# Editing a nanobody against a putative Staphylococcaceae synthase

The target was a putative 2-succinyl-6-hydroxy-2,4-cyclohexadiene-1-carboxylate synthase from Staphylococcaceae.

Target sequence: MTGIGSGLGGAFNILYIDLPGFGRTISTGSGYDMETLADSLKMILDELHLEKVVILGYSMGGRVALAFTIMHPRHVRTLILESASAGLKTASERIQRAAVDEERARKIISDYQAFLDEWEGMGLFQTQKTLSEESSSRQRKMRESQQPEEVADSLRKYGTGVQPSYWDKLPQLDMPVLLIAGGRDRKFVSINREMAERIPHATLEIVEGAGHNIHLESREKFGTIISEFLT

Starting nanobody, numbered sequentially along the chain: QVQLQESGGGLVQAGGSLRLSCAASGTTISNYYMGWYRQAPGKERELVAGINSDGDAKYADSVKSRFTISRDNAKNTVYLQMNSLKPEDTAVYYCAAFDIFRPDYDYWGQGTQVTVSS

Predicted complex (target, then binder):
């Protein structure tokens, strides 16, 4: 499930951004950042003649979706952010996060399978224990298909510690914005409540019982929330 | 539930030394990037030193060569040895733990006061 798809019909051109390594796919080298990535997305939309889109971003893809919307607001009819953030507010926080992300990047390159085993065994994955064996296997297989260097690049090039803070730019978002956070994902509930306070036309939906990956953990409710927001 | 408890702060004369400790409970720190931050009155919290899970350390330029961060995973504790202290090192010092595998999950101690008299 690579990150871009156009939706059905002219009323709902939907751009999905949810996977690490997306930026490397649309860039001609390793030298890209969040803002260059957003400009590349604009060039793709222009080539496809998509003048206004609904953008849905999940987690890291949400940070990309937000950056794009801030830089190219005239291309965005509606912004939907699942478990996303506006970045880290202070330079000190960003510097510290970049140091942690570099350690992650090194571990990913050194032994990607071991990294995935640890990641999937930790508390975030606990909210996904009710998934079917087929669904869980599909998620692991999708993660295993990613190239370690591309995953590491996503952390080094547009990870939370190296992207700009967009907190001060949230008030300039004039389009409708839907914020979705899982009720068991308490840090992101807090982040998204604060984002909602700063965004002029925000709707915040908390999905009780869901953790970080809401579209996987509460698929039907997630779909209903989005459908109702868009109609 | 993860908790971090700092200790070892206090009043010291300029040129003196202090050793801060940060004891963790509710988890093991072996999979955490550990850091020391400080905040002087009226200023933003700033990074002092960080140490990754392999023991590699990084320092703010203002404390390089004077401060040493170390970790003892068996004791679930992180240390900050502070030498050649200056009045500008006066601040509340915070221990922080950053989950390497859960990037948006971090934990903070309540802080310990360090006061360096001139």
């Amino acid at each position: 499930m690579t990150g871009i798809g156009s939706g059905l019909g002219g009323a709902f051109n939907i751009l999905y951004i949810d996977l690490p390594g997306f930026g490397r796919t649309i860039s001609t080298g390793s030298g890209y950042d969040m803002e260059t990535l957003a400009d590349s997305l604009k060039m793709i939309l222009d080539e496809l003649h998509l003048e206004k889109v609904v953008i849905l971003g999940y987690s890291m893809g949400g940070r990309v979706a937000l950056a794009f919307t801030i830089m190219h607001p005239r291309h965005v009819r509606t912004l939907i952010l699942e478990s996303a953030s506006a970045g880290l507010k202070t330079a000190s926080e960003r510097i510290q996060r970049a140091a942690v992300d570099e350690e992650r990047a090194r571990k990913i390159i050194s032994d990607y399978q071991a990294f995935l085993d640890e990641w999937e065994g930790m508390g975030l994955f606990q909210t996904q224990k009710t998934l079917s064996e087929e669904s869980s296997s599909r998620q692991r297989k999708m993660r295993e298909s990613q190239q370690p260097e591309e995953v590491a690049d996503s952390l080094r090039k547009y990870g939370t510690g190296v992207q700009p803070s967009y907190w001060d730019k949230l008030p300039q978002l004039d389009m409708p914005v839907l914020l979705i956070a899982g009720g068991r994902d308490r840090k992101f509930v807090s982040i998204n409540r604060e984002m909602a306070e700063r965004i002029p036309h925000a709707t915040l939906e908390i999905v009780e019982g869901a953790g970080h990956n809401i579209h996987l953990e509460s698929r039907e409710k997630f779909g209903t929330i989005i459908s109702e927001f868009l109609t | 539930q993860v908790q971090l408890q700092e200790s070892g702060g206090g009043l010291v004369q300029a040129g003196g030394s202090l050793r801060l400790s940060c004891a963790a409970s509710g988890t093991t720190i072996s999979n955490y990037y550990m850091g020391w931050y400080r905040q002087a009155p009226g200023k933003e919290r700033e990074l002092v030193a960080g140490i990754n899970s392999d023991g590699d350390a990084k320092y703010a330029d203002s404390v390089k060569s004077r401060f040493t961060i170390s970790r003892d995973n068996a004791k679930n504790t992180v240390y900050l040895q502070m030498n050649s202290l200056k009045p500008e090192d006066t601040a509340v010092y915070y221990c922080a733990a950053f989950d390497i595998f859960r990037p948006d999950y971090d934990y903070w101690g309540q802080g310990t006061q360090v006061t360096v008299s001139s």

Every structure and binding outcome here came from computation, and none from experiment.

## Variant 1: N52S

Binder N52, in CDR2, rested against target E103. With serine there, the prediction was a better binder, and this variant became the template for further edits. S52 kept the E103 contact, while binder P103 lost a backbone hydrogen bond to target R97. The contacts did not explain the gain.

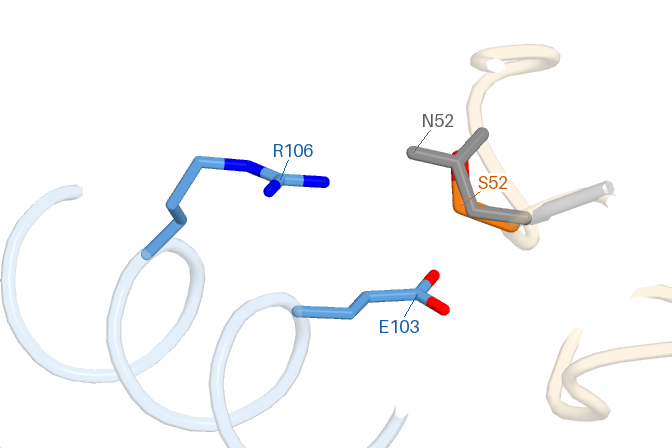
N52S beside target E103 and R106, with the old side chain gray, the new one orange and target residues blue. Only one of the repeated predictions is pictured each time, with dashes for its possible hydrogen bonds; only those that persist from model to model count as bonds in the text.

## Variant 2: F101L

Binder F101, in CDR3, lay against target F115, E118, W119 and M122, with a backbone hydrogen bond to W119. Taken alone, F101L was predicted to bind far less tightly than the template. No reliable pose emerged, possibly because leucine could not replace a flat ring against this partly aromatic patch.

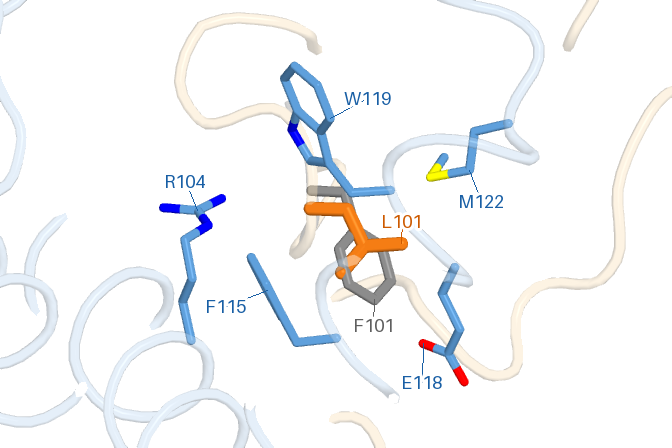
F101L with target F115, E118, W119 and M122.

## Variant 3: F101V

Valine replaced the same ring, beside target F115 and W119. Set against the template, its computed binding was far inferior. V101 reached target E118, W119 and M122 but lost F115 and the backbone hydrogen bond, and binder Y105 let go of target D185 and F188. A short side chain here probably unsettled other parts of CDR3.

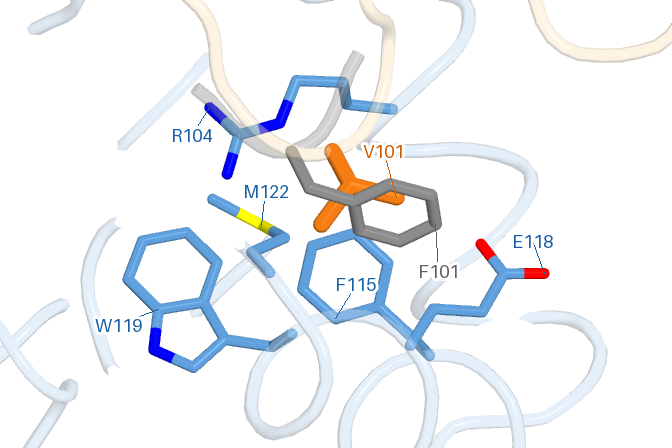
F101V with target F115, E118, W119 and M122.

## Variant 4: D99W+F101Y+R102F

In the template's CDR3, D99 grazed target M122, F101 occupied the F115/W119 patch, and R102 leaned on target G123 and L124. The result was a better predicted binder, which became the template.

W99 settled against target M122. Y101 retained target F115, E118 and W119, with a backbone hydrogen bond now to R104, and F102 met target F188 and H212. Burying more nonpolar surface plausibly helped, although no single edit could be credited.

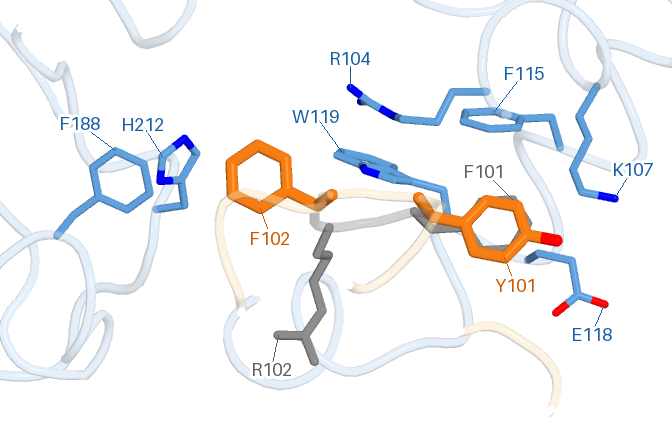
F101Y+R102F with target R104, F115, E118, W119, F188 and H212.

## Variant 5: Y33S+F98A+F102H

Binder Y33, in CDR1, covered target Q96, A99 and V100. In CDR3, F98 shared Q96 and V100, while F102 touched target F188 and H212. Taken together, the edits were expected to make binding far weaker than the template's.

S33 and A98 held only target V100, and H102 turned to target W119 and a backbone hydrogen bond with R104. Uncovering the target helix was one likely cost, but the edits' effects could not be separated.

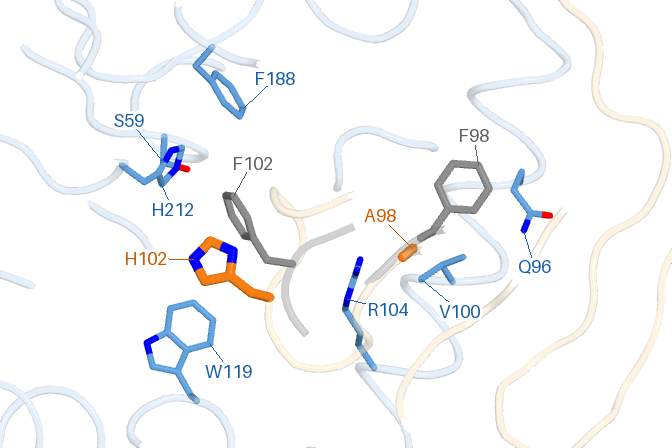
F98A+F102H with target Q96, V100, R104, W119, F188 and H212.

## Variant 6: N31L

Binder N31, in CDR1, only brushed target E118. Compared with the template, N31L was inferior in modelled binding. Leucine made the same marginal contact, so the contacts left the decline unexplained.

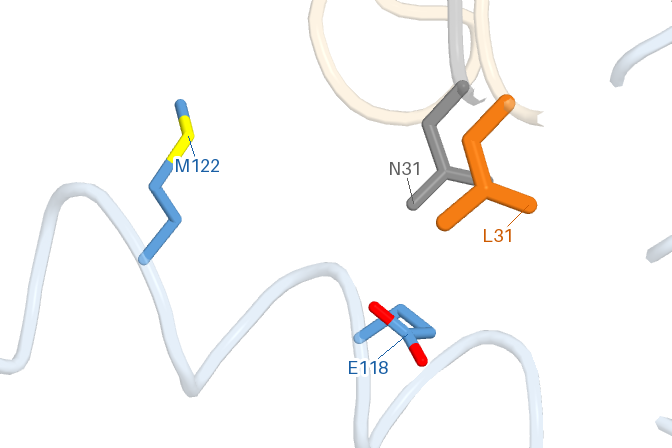
N31L near target E118 and M122.

## Variant 7: Y101W

Binder Y101 sat against target F115, E118 and W119, with a backbone hydrogen bond to R104. Tryptophan gave a far worse predicted binder. W101 kept that bond but exchanged target W119 for K107, and binder F102 lost target F188. The double ring seemed too large to sit as tyrosine had, and new hydrogen bonds elsewhere did not compensate.

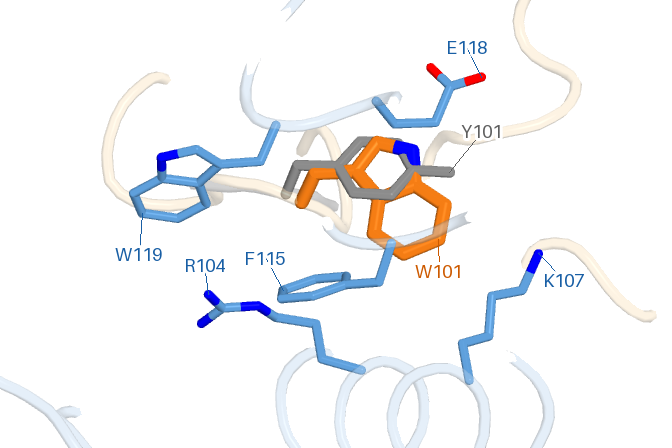
Y101W with target R104, K107, F115, E118 and W119.

## Variant 8: S52K+F98T+I100W

Binder S52 skimmed target E103, and F98 covered target Q96 and V100. Binder I100 nestled against target E103 and K107, with a backbone hydrogen bond to R104. Together, the edits were predicted to leave the nanobody binding far less tightly than the template. The variant could not be placed with confidence. Crowding at 100, a lost ring at 98 or the long, charged lysine could each have contributed.

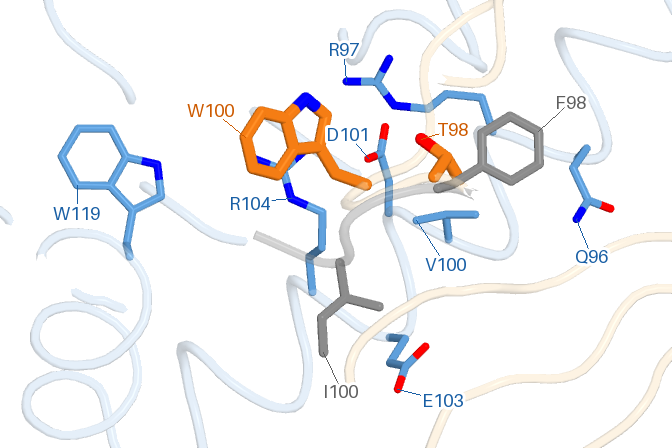
F98T+I100W laid onto the template's pose, with target Q96, V100, E103 and R104.

## Variant 9: N31D+M34E+Y101S

Binder N31 and M34 made only glancing contact with target E118 and Q96, respectively, whereas Y101 engaged target F115, E118 and W119. Against the template, computed binding was far inferior, with no dependable pose. Losing the ring at 101 was a plausible cause. Position 34 usually faces a nanobody's core, so a charge there may also have hurt.

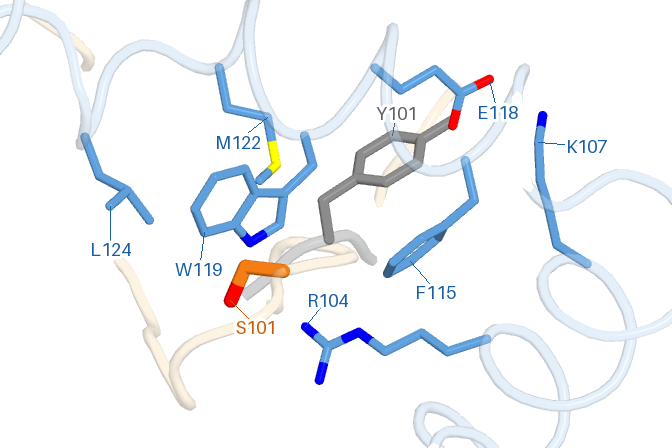
Y101S with target R104, F115, E118 and W119.

## Variant 10: I100F

Binder I100 contacted target E103, R104 and K107 along one helix. Phenylalanine made a far worse binder in the prediction, and no trustworthy pose was found. The site probably suited a compact, branched side chain better than a rigid ring, consistent with the earlier variant containing I100W.

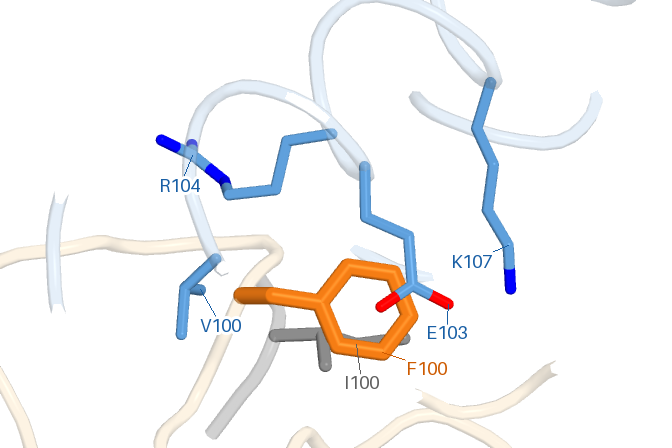
I100F with target V100, E103, R104 and K107.

## Variant 11: D56E

Binder D56, in CDR2, had no consistent target contact. On its own, D56E was expected to bind about as tightly as the template, and it was not kept. The longer acid formed a salt bridge with target R106. Such pairs often gain little over their interactions with water, which may have applied here.

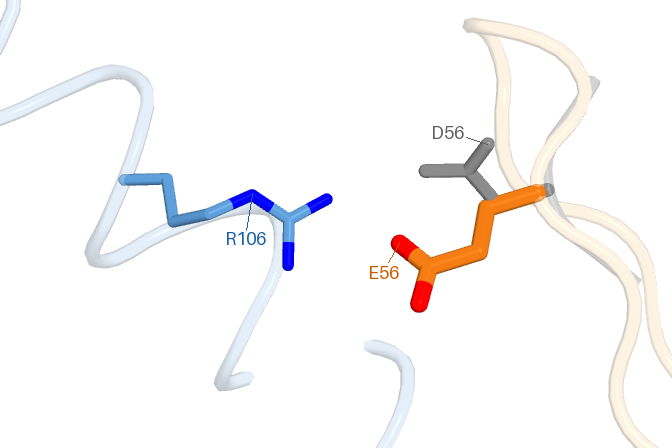
D56E with target R106.

## Variant 12: D106Y

Binder D106, in CDR3, formed a salt bridge with target K187. Set beside the template, D106Y was essentially indistinguishable in predicted binding, so aspartate stayed. Tyrosine scarcely reached K187. At target Q96, binder Y37 gained a hydrogen bond and binder L47 lost contact. Either the salt bridge contributed little or these shifts offset its loss.

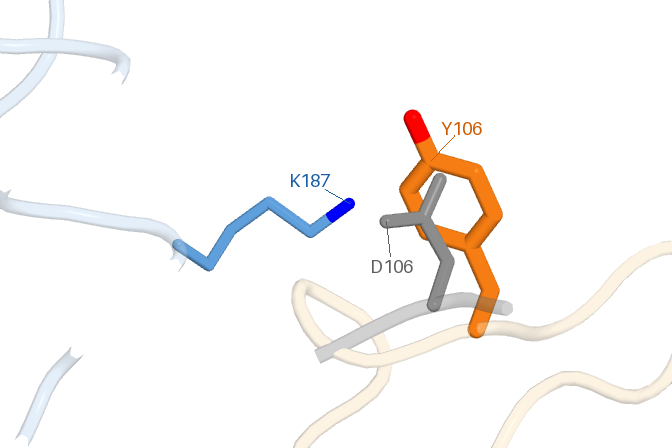
D106Y with target K187.

## Variant 13: Y101L

Binder Y101 still lay on target F115, E118 and W119. Leucine yielded a worse predicted binder. L101 preserved target F115, E118 and the backbone hydrogen bond to R104, but touched M122 instead of W119. As with F101L, nonpolar character alone appeared insufficient.

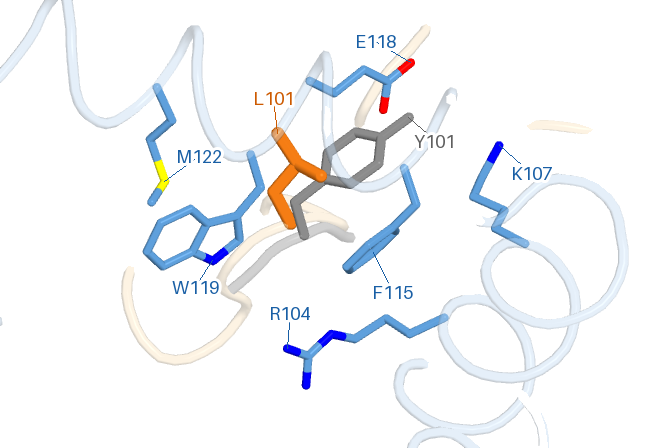
Y101L with target R104, F115, E118, W119 and M122.

## Variant 14: F98Y

Binder F98 rested on target Q96 and V100. Taken alone, F98Y was predicted to bind more tightly than the template, and it was carried forward. Y98 kept both partners, and binder framework residue L47 gained contact with target I95. The hydroxyl showed no hydrogen bond to the target, so a small adjustment in seating was only a tentative explanation.

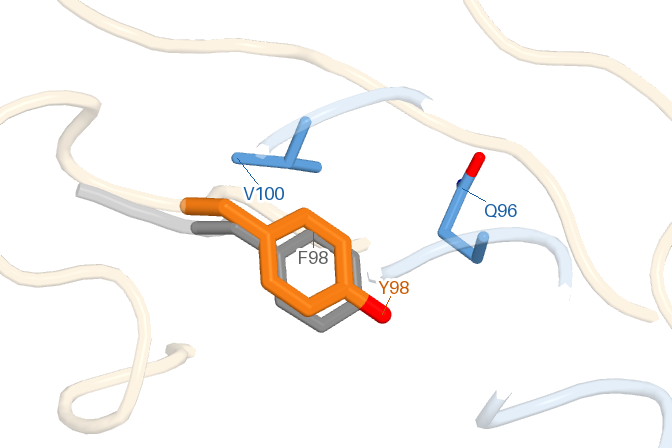
F98Y with target Q96 and V100.

## Variant 15: Y33Q

Binder Y33 spanned target Q96, A99 and V100. Compared with the new template, Y33Q had inferior modelled binding. Q33 hydrogen-bonded to target Q96 and E103 and still touched A99 and V100, but binder L47 lost target I95. The ring's broad surface was apparently worth more than the added polar bonds.

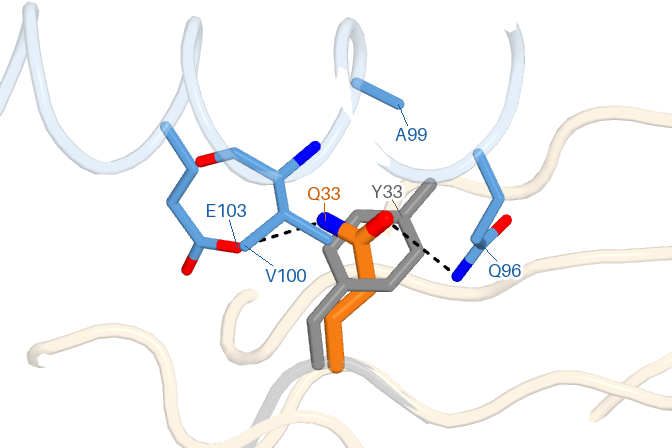
Y33Q with target Q96, A99, V100 and E103.

## Variant 16: Y101W

This edit recurred on the template carrying Y98, where binder Y101 touched target F115, E118 and W119. The prediction was again a far worse binder. W101 left target W119 and picked up K107 and A114, and the pose shifted. Binder Y33 lost target Q96 and A99, and binder L47 lost its backbone hydrogen bond to target S92. Excess bulk at 101 seemed to disturb even distant contacts.

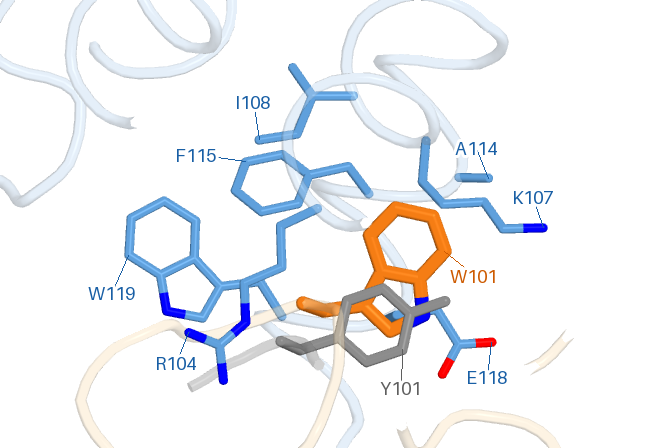
Y101W with target K107, A114, F115, E118 and W119.

## The final design

The best design was variant 14, carrying N52S+F98Y+D99W+F101Y+R102F. Its predicted binding was far better than the starting nanobody's, and its interface was modelled with confidence.

Final sequence: QVQLQESGGGLVQAGGSLRLSCAASGTTISNYYMGWYRQAPGKERELVAGISSDGDAKYADSVKSRFTISRDNAKNTVYLQMNSLKPEDTAVYYCAAYWIYFPDYDYWGQGTQVTVSS

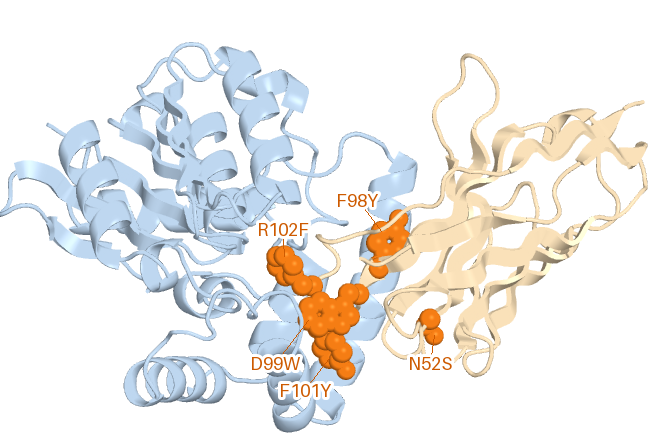
The final complex, with the target pale blue, the binder pale orange and side chains that differ from the start as orange spheres.

## What this target wants from a binder

The predictions favored aromatic cover over the target helix bearing Q96 and V100, supplied by tyrosines at binder 33 and 98. Further along, beside target E103 and K107, they preferred isoleucine at binder 100, with a small serine at 52. The target's F115/E118/W119 patch was best served by a single aromatic ring at binder 101, either phenylalanine or tyrosine.

Binder W99 on target M122 and binder F102 on target F188 and H212 were favored as a set with Y101. Binder D104 formed a salt bridge with target R97, and binder Y105 hydrogen-bonded to target D185, though neither was tested by an edit.

The predictions argued against tryptophan or non-aromatic residues at binder 101, rings at 100, and removing the ring at 33 or, less certainly, at 98. Gaining a salt bridge at 56 or losing one at 106 made little difference. Overall, they favored well-fitted nonpolar surfaces over additional polar bonds.